# Fitting an antibody to an acidic loop of Fc receptor-like protein 3

A surface that mixes charged and nonpolar groups poses a chemical problem. Covering nonpolar side chains is generally favorable, but covering the charges beside them strips away water at a cost. This site on an Ig-like C2-type domain of human Fc receptor-like protein 3 is such a surface, with an acidic loop between strands bearing histidine, aromatic and aliphatic residues.

Target sequence: PVLTFRAPRAHTVVGDLLELHCESLRGSPPILYRFYHEDVTLGNSSAPSGGGASFNLSLTAEHSGNYSCDADNGLGAQHSHGVSLRVT

Starting antibody Fv: VH: QVQLVQSGAEVKKPGASVKVSCKASGYTSTEYAIHWVRQAPGQGLEWMGTIHPAFGITNYAQKFQGRVSMTRDTSTSTVYMELSSLRYEDTAVYYCARIREREPGEVSNGRSVAFAYWGQGTLVTVSS VL: QSVLTQPASVSGSPGQSITISCTGTSSDLGYGYGVSWYQQHPGKAPKLMIYEDSKRASGVSSRFSGSKSGNTASLTISGLQAEDEADYYCFSRASADTFVFGGGTKLTVL

Predicted structure:
Amino acid sequence: PVLTFRAPRAHTVVGDLLELHCESLRGSPPILYRFYHEDVTLGNSSAPSGGGASFNLSLTAEHSGNYSCDADNGLGAQHSHGVSLRVT
Amino acid sequence: QVQLVQSGAEVKKPGASVKVSCKASGYTSTEYAIHWVRQAPGQGLEWMGTIHPAFGITNYAQKFQGRVSMTRDTSTSTVYMELSSLRYEDTAVYYCARIREREPGEVSNGRSVAFAYWGQGTLVTVSS
Amino acid sequence: QSVLTQPASVSGSPGQSITISCTGTSSDLGYGYGVSWYQQHPGKAPKLMIYEDSKRASGVSSRFSGSKSGNTASLTISGLQAEDEADYYCFSRASADTFVFGGGTKLTVL
Repeated sequence: PVLTFRAPRAHTVVGDLLELHCESLRGSPPILYRFYHEDVTLGNSSAPSGGGASFNLSLTAEHSGNYSCDADNGLGAQHSHGVSLRVT
Repeated sequence: QVQLVQSGAEVKKPGASVKVSCKASGYTSTEYAIHWVRQAPGQGLEWMGTIHPAFGITNYAQKFQGRVSMTRDTSTSTVYMELSSLRYEDTAVYYCARIREREPGEVSNGRSVAFAYWGQGTLVTVSS
Repeated sequence: QSVLTQPASVSGSPGQSITISCTGTSSDLGYGYGVSWYQQHPGKAPKLMIYEDSKRASGVSSRFSGSKSGNTASLTISGLQAEDEADYYCFSRASADTFVFGGGTKLTVL
């Protein structure tokens, strides 16, 4: 799976609504996505018909750091690379 | 350099509560969770739970659910672990720990956890 | 709760190699979570030796190596020295939200 950030602007700032989007190009639905900040789970989301899933954040300065996701269709989780976020 | 400094040893009676602090320095404390691990005399390491200062998210081992509470004070870069309804078997050294940093360009599969940084430990003795 | 099983003790002579096993299940070690290994001398906090199955932590001697296959992880120490005498623990994520240590192995260097 691949984790991407979707934001209203290129440089994220406090107060922005950030979408964390995770999508697996492999595996059949249903797919369970989990979202992480470093080693802690933020939440999960399901894609019963396939495609990706999103997790939304209203940003504070404390939300900087490394984010990742995994995708599991029942055959074992596949893990994304980490993606760093800096909030200004 | 990253340091985790814990509060001093405590002696408590059965049924009381204890609150151990872990003050972080040398990094931005809200970027990393703090895990708590205990070790009874002559016994192995036992994971108790985690707190993420930025999100306030806590996760506790089932064994401690209902007796443990982890909190944070981000203004002082400090997290706390409180264990209530103490029993004699809660006598242990309590450690806080933080994961290693990812290196620039590092490729990693999965959400593996490796504690590179540990507090000095806090002995809690439960006795009559 | 998940359990990671280690032998209670292992021993070896100076200069020899030894291996410490850590056996879990398909829900932890076999699921693909990385294993880490810790050395603990008496009275001291644990020290990270190996992470992500086989990567050595900064400053750790190349005498320490790790591997994982299926549900079993292994820590191998070659060229045993007296200072290697310690307790060793494996560690893994047990679910998305929980974690577990192995029971620990006392290494004696005879």

All structures and outcomes here are computed rather than measured, with each change in binding reflecting how a structure prediction rates the interface. Numbering is sequential along each chain. Antibody residues carry the label VH or VL, and unlabelled residues belong to the target. Each variant is made from, and compared with, the best design so far, called the parent sequence.

## The acidic loop and its surroundings

The first variant combines VH Ala54 to Gly, VL Tyr31 to Asp and VL Phe99 to Leu. VH Ala54 rests against target Glu62, VL Tyr31 has no steady partner, and VL Phe99 grazes target Asp39. The modelled interaction gets weaker. No reliable binding geometry emerges, so contacts cannot identify the cause.

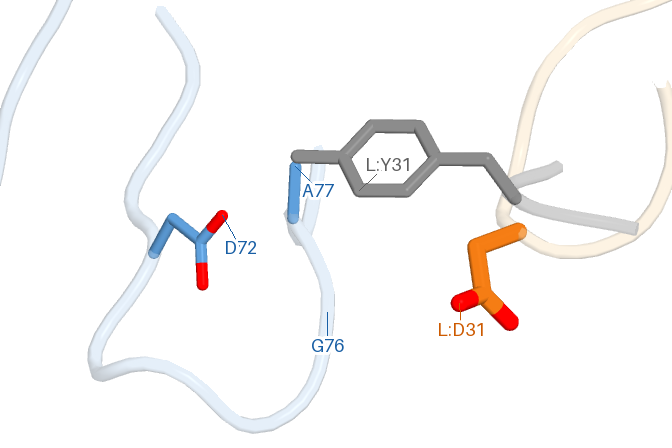
VL Tyr31 to Asp is overlaid near target Asp72, Gly76 and Ala77, with the old side chain gray, the new one orange and target residues blue. The close-ups each come from a single predicted structure, whose polar contacts are dashed; the description keeps to bonds found in a majority of the models.

VL Phe99 to Leu next appears with VH Ile99 to Gln and VH Arg111 to Phe. The isoleucine lies against target Asp39, while the arginine touches Tyr36 and hydrogen-bonds to Ser68. Predicted binding weakens, and the antibody's placement is uncertain. Phenylalanine cannot supply that side-chain hydrogen bond, which may contribute.

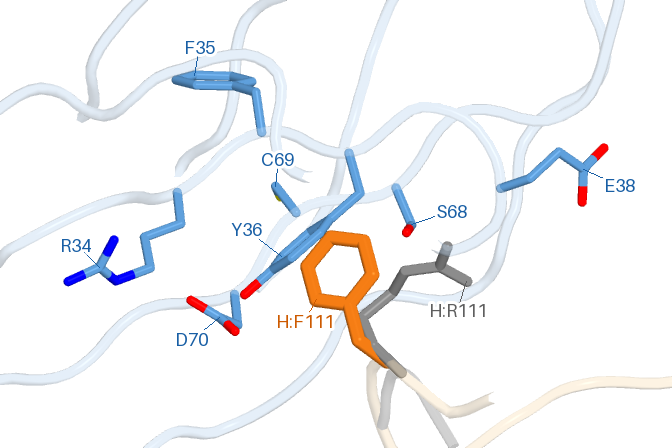
VH Arg111 to Phe is overlaid near target Tyr36, Ser68 and Asp70.

Another variant changes VH Ile57 to Leu and VL Arg93 to Gln. The isoleucine covers target Val40 and Leu42, and the arginine hydrogen-bonds to the Asp39 backbone. The result is a weaker modelled interaction without a dependable structure. The shorter, neutral glutamine may serve the acidic loop less well.

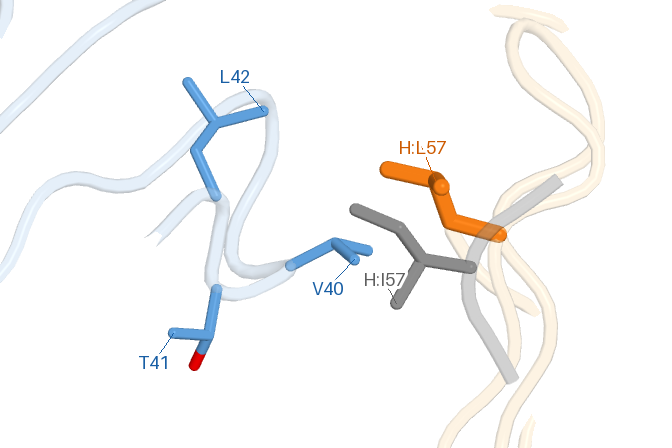
VH Ile57 to Leu is shown beside target Val40, Thr41 and Leu42.

VH Tyr32 to Met and VL Phe99 to Val replace rings that respectively lean on target Glu38 and brush Asp39. The modelled interaction weakens, leaving the starting design as the parent sequence. The pose is too uncertain to interpret. Every replacement of VL Phe99 accompanies a loss, but none is tested alone.

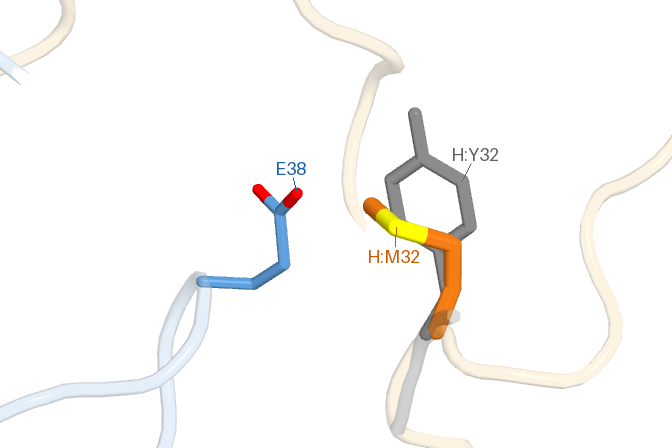
VH Tyr32 to Met is overlaid beside target Glu38.

## The VH loops facing Glu38 and Asp39

The next mutations are VH Glu31 to Arg and VH Gly105 to Gln. The glutamate lightly touches target His37, Glu38 and Ser64, while the glycine has no stable contact. The modelled interaction gets stronger, and both mutations enter the parent sequence.

VH Arg31 forms a salt bridge with Glu38, whereas VH Gln105 finds no lasting partner. Elsewhere, VH Arg102 gains a salt bridge to Asp39 as VH His35 loses its hydrogen bond there. Replacing a like charge with an opposite one beside Glu38 is the likeliest explanation, although it is not isolated.

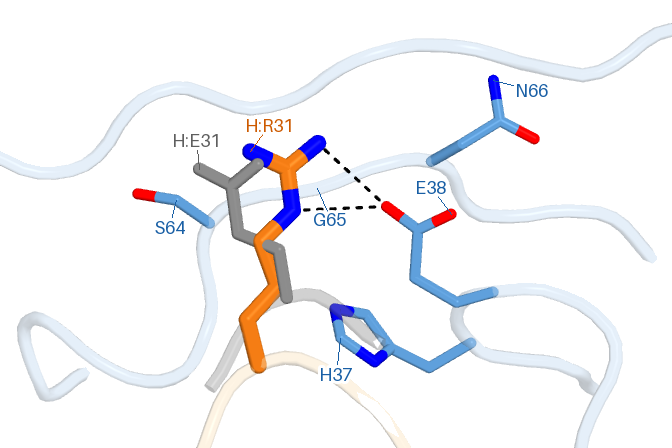
VH Glu31 to Arg is shown with target His37, Glu38 and Ser64.

VH Ile57 to Val and VH Ile99 to Arg alter residues that now sit against target Leu42 and Glu38, respectively. This pair strengthens the modelled interaction and is carried forward.

VH Val57 still reaches Leu42. VH Arg99 hydrogen-bonds to the Glu38 backbone and forms a salt bridge with Asp39, while VH Arg111 gains one with Asp70. Arginine plausibly suits the loop because, unlike isoleucine, it can replace the hydrogen bonds of displaced water.

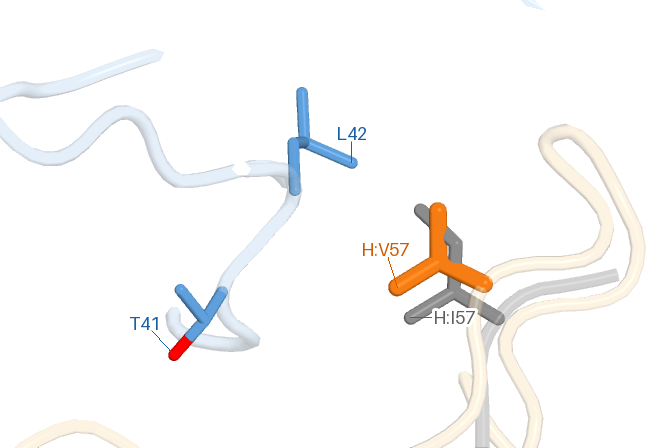
VH Ile57 to Val is shown beside target Thr41 and Leu42.

The following variant carries VH Arg31 to Ser, VH Arg102 to Gln and VL Tyr31 to Phe. Both arginines pair with target Glu38, and VH Arg102 also engages Asp39 and Asn66. The tyrosine now hydrogen-bonds to the Ala77 backbone. The modelled interaction becomes much weaker, with no trustworthy pose. Removing positive charge around the acidic loop is a likely cause.

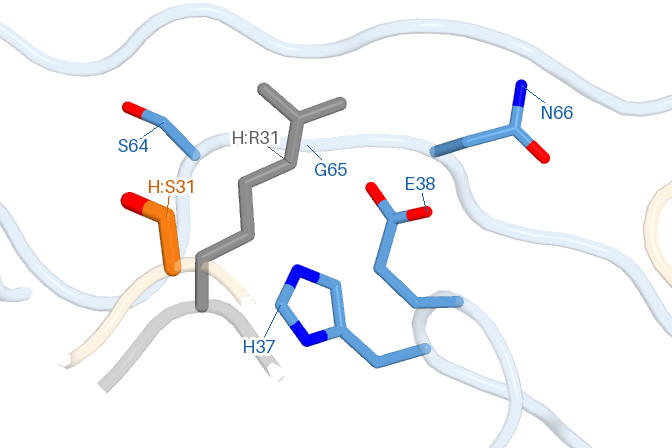
VH Arg31 to Ser is shown with target His37, Glu38 and Asn66.

## CDR-L1, CDR-H3 and the region around His79

VH Glu103 to Val and VL Gly32 to Ser change residues with no persistent target contact. The variant has a much weaker modelled interaction. Neither new residue engages the target, but VH Arg99 and VL Tyr31 lose their hydrogen bonds to the Glu38 and Ala77 backbones. The effect may be indirect, through altered loop shape.

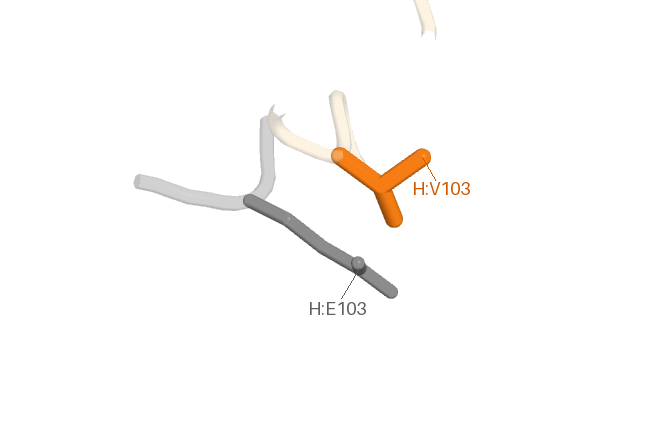
VH Glu103 to Val is shown with no target residue near enough to draw.

Next come VH Thr30 to Gln, VH Asn59 to Met and VL Tyr31 to Phe. The threonine contacts target Glu62, the asparagine skims Thr41, and the tyrosine bonds to the Ala77 backbone. The modelled interaction grows stronger, making this the parent sequence.

VH Gln30 keeps the Glu62 contact, and VH Met59 only brushes Val40 and Thr41. VL Phe31 lies against Ala77 and His79, with its backbone hydrogen-bonded to His79. This seating may help, although the same mutation also occurs in the much weaker variant lacking VH Arg31 and VH Arg102.

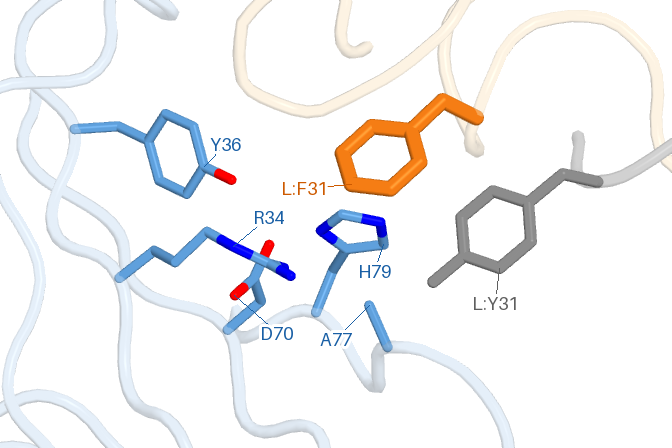
VL Tyr31 to Phe is overlaid near target Asp70, Ala77 and His79.

VH Ser108 to Arg and VH Ser112 to Phe are then combined with VL Phe31 to Tyr. The serines make glancing contact with target His81 and Asp39, respectively, and the phenylalanine rests on Ala77 and His79. A stronger modelled interaction follows, and all three mutations are kept.

VH Arg108 lies against His81 and hydrogen-bonds to it, while its backbone pairs with that of Gly82. VH Phe112 bonds to Asp39 through its own backbone. VL Tyr31 keeps the phenylalanine's contacts and adds a hydrogen bond to Asp70, suggesting that a hydroxyl's value depends on how its ring is seated. Any of these gains could contribute.

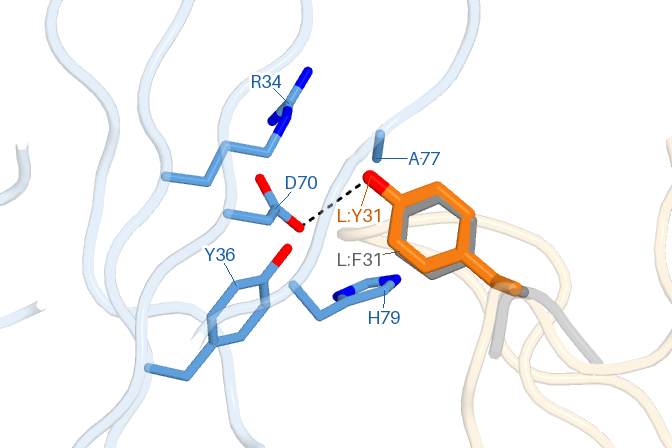
VL Phe31 to Tyr is shown with target Asp70, Ala77 and His79.

## CDR-H1, CDR-H2 and the surface around His37

VH Arg31 to Phe is paired with VH Phe112 to Ala. The arginine forms a salt bridge with target Glu38, and the phenylalanine's backbone bonds to Asp39. The modelled interaction gets weaker.

VH Phe31 touches His37, Glu38, Ser64 and Gly65, and VH Ala112 retains the backbone bond. Broader packing may not repay the lost charge pair, even though VH Arg99 now pairs with Glu38. VL Tyr31 also loses its bond to Asp70.

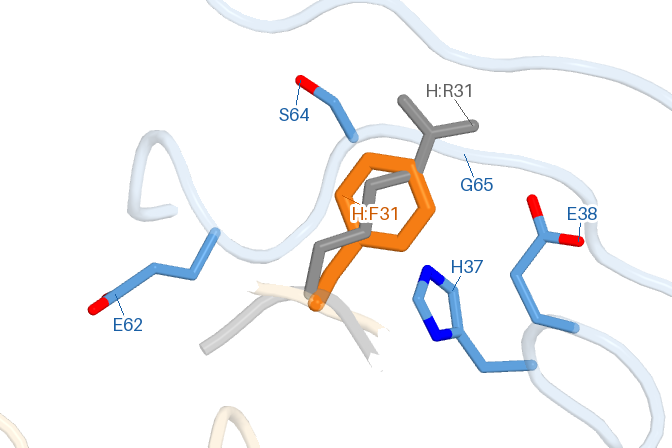
VH Arg31 to Phe is shown with target His37, Glu38, Ser64 and Gly65.

Another variant contains VH Ala54 to Gly, VH Val57 to Gln and VH Arg99 to His. The old residues contact target Glu62, Leu42 and the acidic loop, respectively. The modelled interaction weakens sharply.

VH Gly54 scarcely reaches Glu62, while VH Gln57 adds a hydrogen bond to the Leu42 backbone. VH His99 makes no steady contact, and VH Arg102 loses its salt bridge to Glu38. Histidine, shorter and mostly neutral, probably cannot sustain this network.

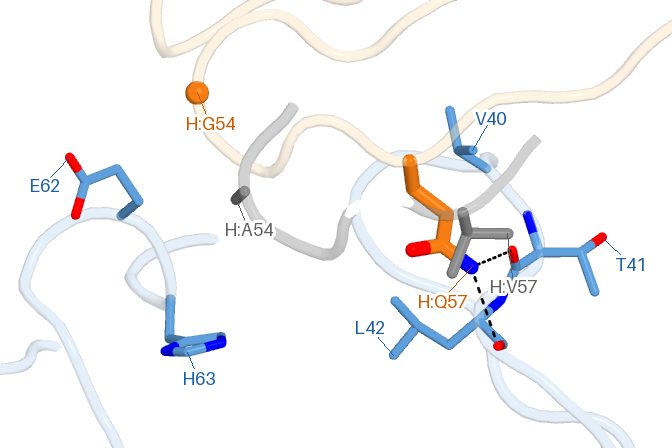
VH Val57 to Gln and VH Ala54 to Gly are shown near target Leu42, Glu62 and His63.

VH Arg31 to Phe and VH Phe112 to Ala return, now with VH Tyr32 to Pro. In the parent sequence, the arginine and tyrosine engage target Glu38, and the phenylalanine engages Asp39. Predicted binding is weaker. Neither VH Phe31 nor VH Pro32 holds a contact, and VH Ala112 merely grazes Asp39. Proline may reshape CDR-H1, since VH Phe31 does reach the target without it.

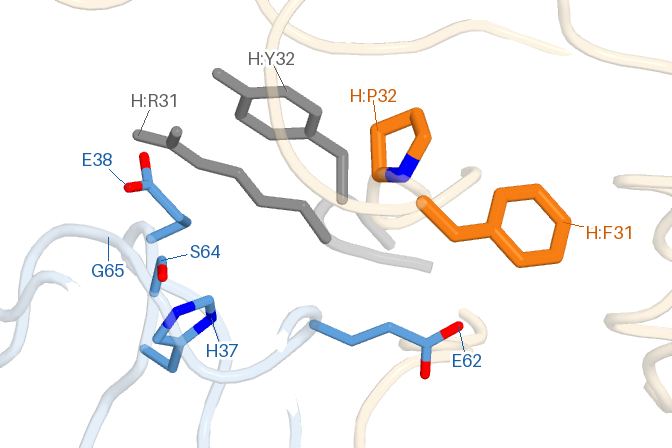
VH Arg31 to Phe and VH Tyr32 to Pro are shown near target His37, Glu38 and Ser64.

## The flanks of the site

VH Phe55 to Tyr accompanies VL Arg93 to Leu. The phenylalanine nestles among target His37, Leu42, His63 and Tyr67. The arginine touches Tyr36 and hydrogen-bonds to Thr41 and the Asp39 backbone. The modelled interaction is far weaker, and no pose is convincing. A hydroxyl may be hard to bury here, and leucine cannot make arginine's side-chain hydrogen bonds, so either mutation could be responsible.

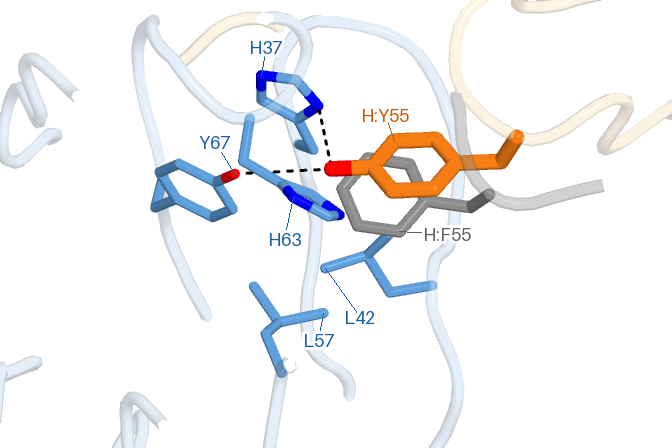
VH Phe55 to Tyr is shown among target His37, Leu42, Leu57, His63 and Tyr67.

VH Thr50 to Gly, VH Val107 to Thr and VH Arg108 to Glu are made together. The threonine grazes target Val40, the valine skims Asn66, Gly82 and Ser84, and the arginine holds His81 and Gly82. The modelled interaction gets much weaker.

VH Gly50 loses contact and VH Glu108 retains only a light touch, although VH Thr107 gains a backbone hydrogen bond to Asn66. The bond from VH Asn109 to His81 and the VH Arg31 salt bridge also disappear. Reversing a charge near an acidic surface may unseat CDR-H3 and disturb the wider interface.

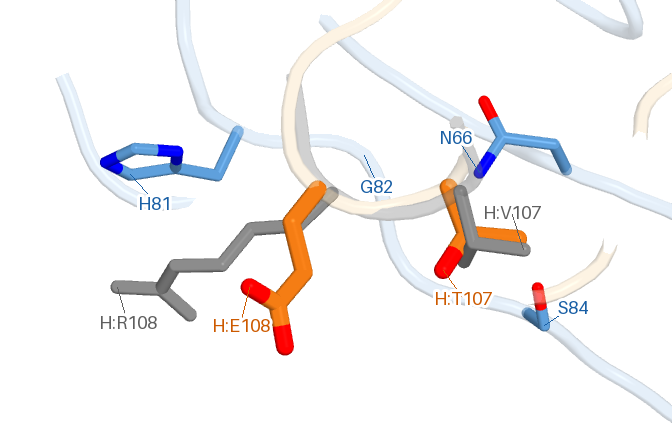
VH Arg108 to Glu and VH Val107 to Thr are shown with target Asn66, His81, Gly82 and Ser84.

## The whole interface

The best design is the variant that introduces VH Arg108 and VH Phe112 and restores VL Tyr31. It also inherits Gln30, Arg31, Val57, Met59, Arg99 and Gln105 in VH. Its modelled interaction is much stronger than that of the starting design.

Final sequence: VH: QVQLVQSGAEVKKPGASVKVSCKASGYTSQRYAIHWVRQAPGQGLEWMGTIHPAFGVTMYAQKFQGRVSMTRDTSTSTVYMELSSLRYEDTAVYYCARRREREPQEVRNGRFVAFAYWGQGTLVTVSS VL: QSVLTQPASVSGSPGQSITISCTGTSSDLGYGYGVSWYQQHPGKAPKLMIYEDSKRASGVSSRFSGSKSGNTASLTISGLQAEDEADYYCFSRASADTFVFGGGTKLTVL

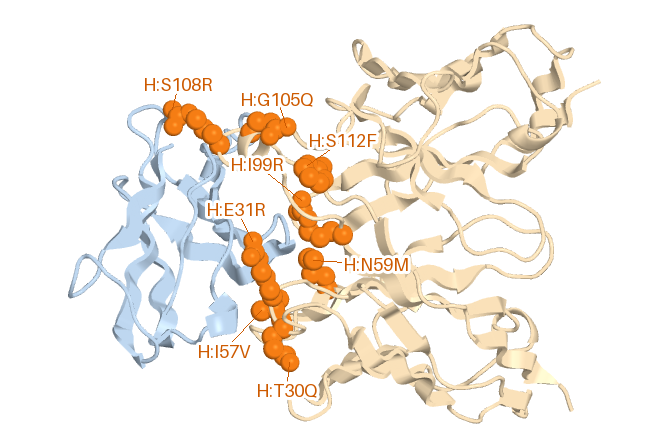
The final complex is shown with the target pale blue, the antibody pale orange and side chains that differ from the start as orange spheres.

The predictions favor long, positive hydrogen-bond donors around target Glu38 and Asp39, supplied by VH Arg31, VH Arg99, VH Arg102 and VL Arg93. On one flank they favor nonpolar packing by VH Phe55 and VH Val57 near Leu42. On the other they favor VH Arg108 at His81 and an aromatic ring at VL position 31, where tyrosine can also reach Asp70.

They disfavor variants that replace these arginines with neutral or acidic residues, remove the rings of VH Tyr32 or VL Phe99, or alter possible loop supports such as VH Glu103 and VL Gly32. Because every variant carries several mutations, these preferences are better supported as a pattern than at any single position.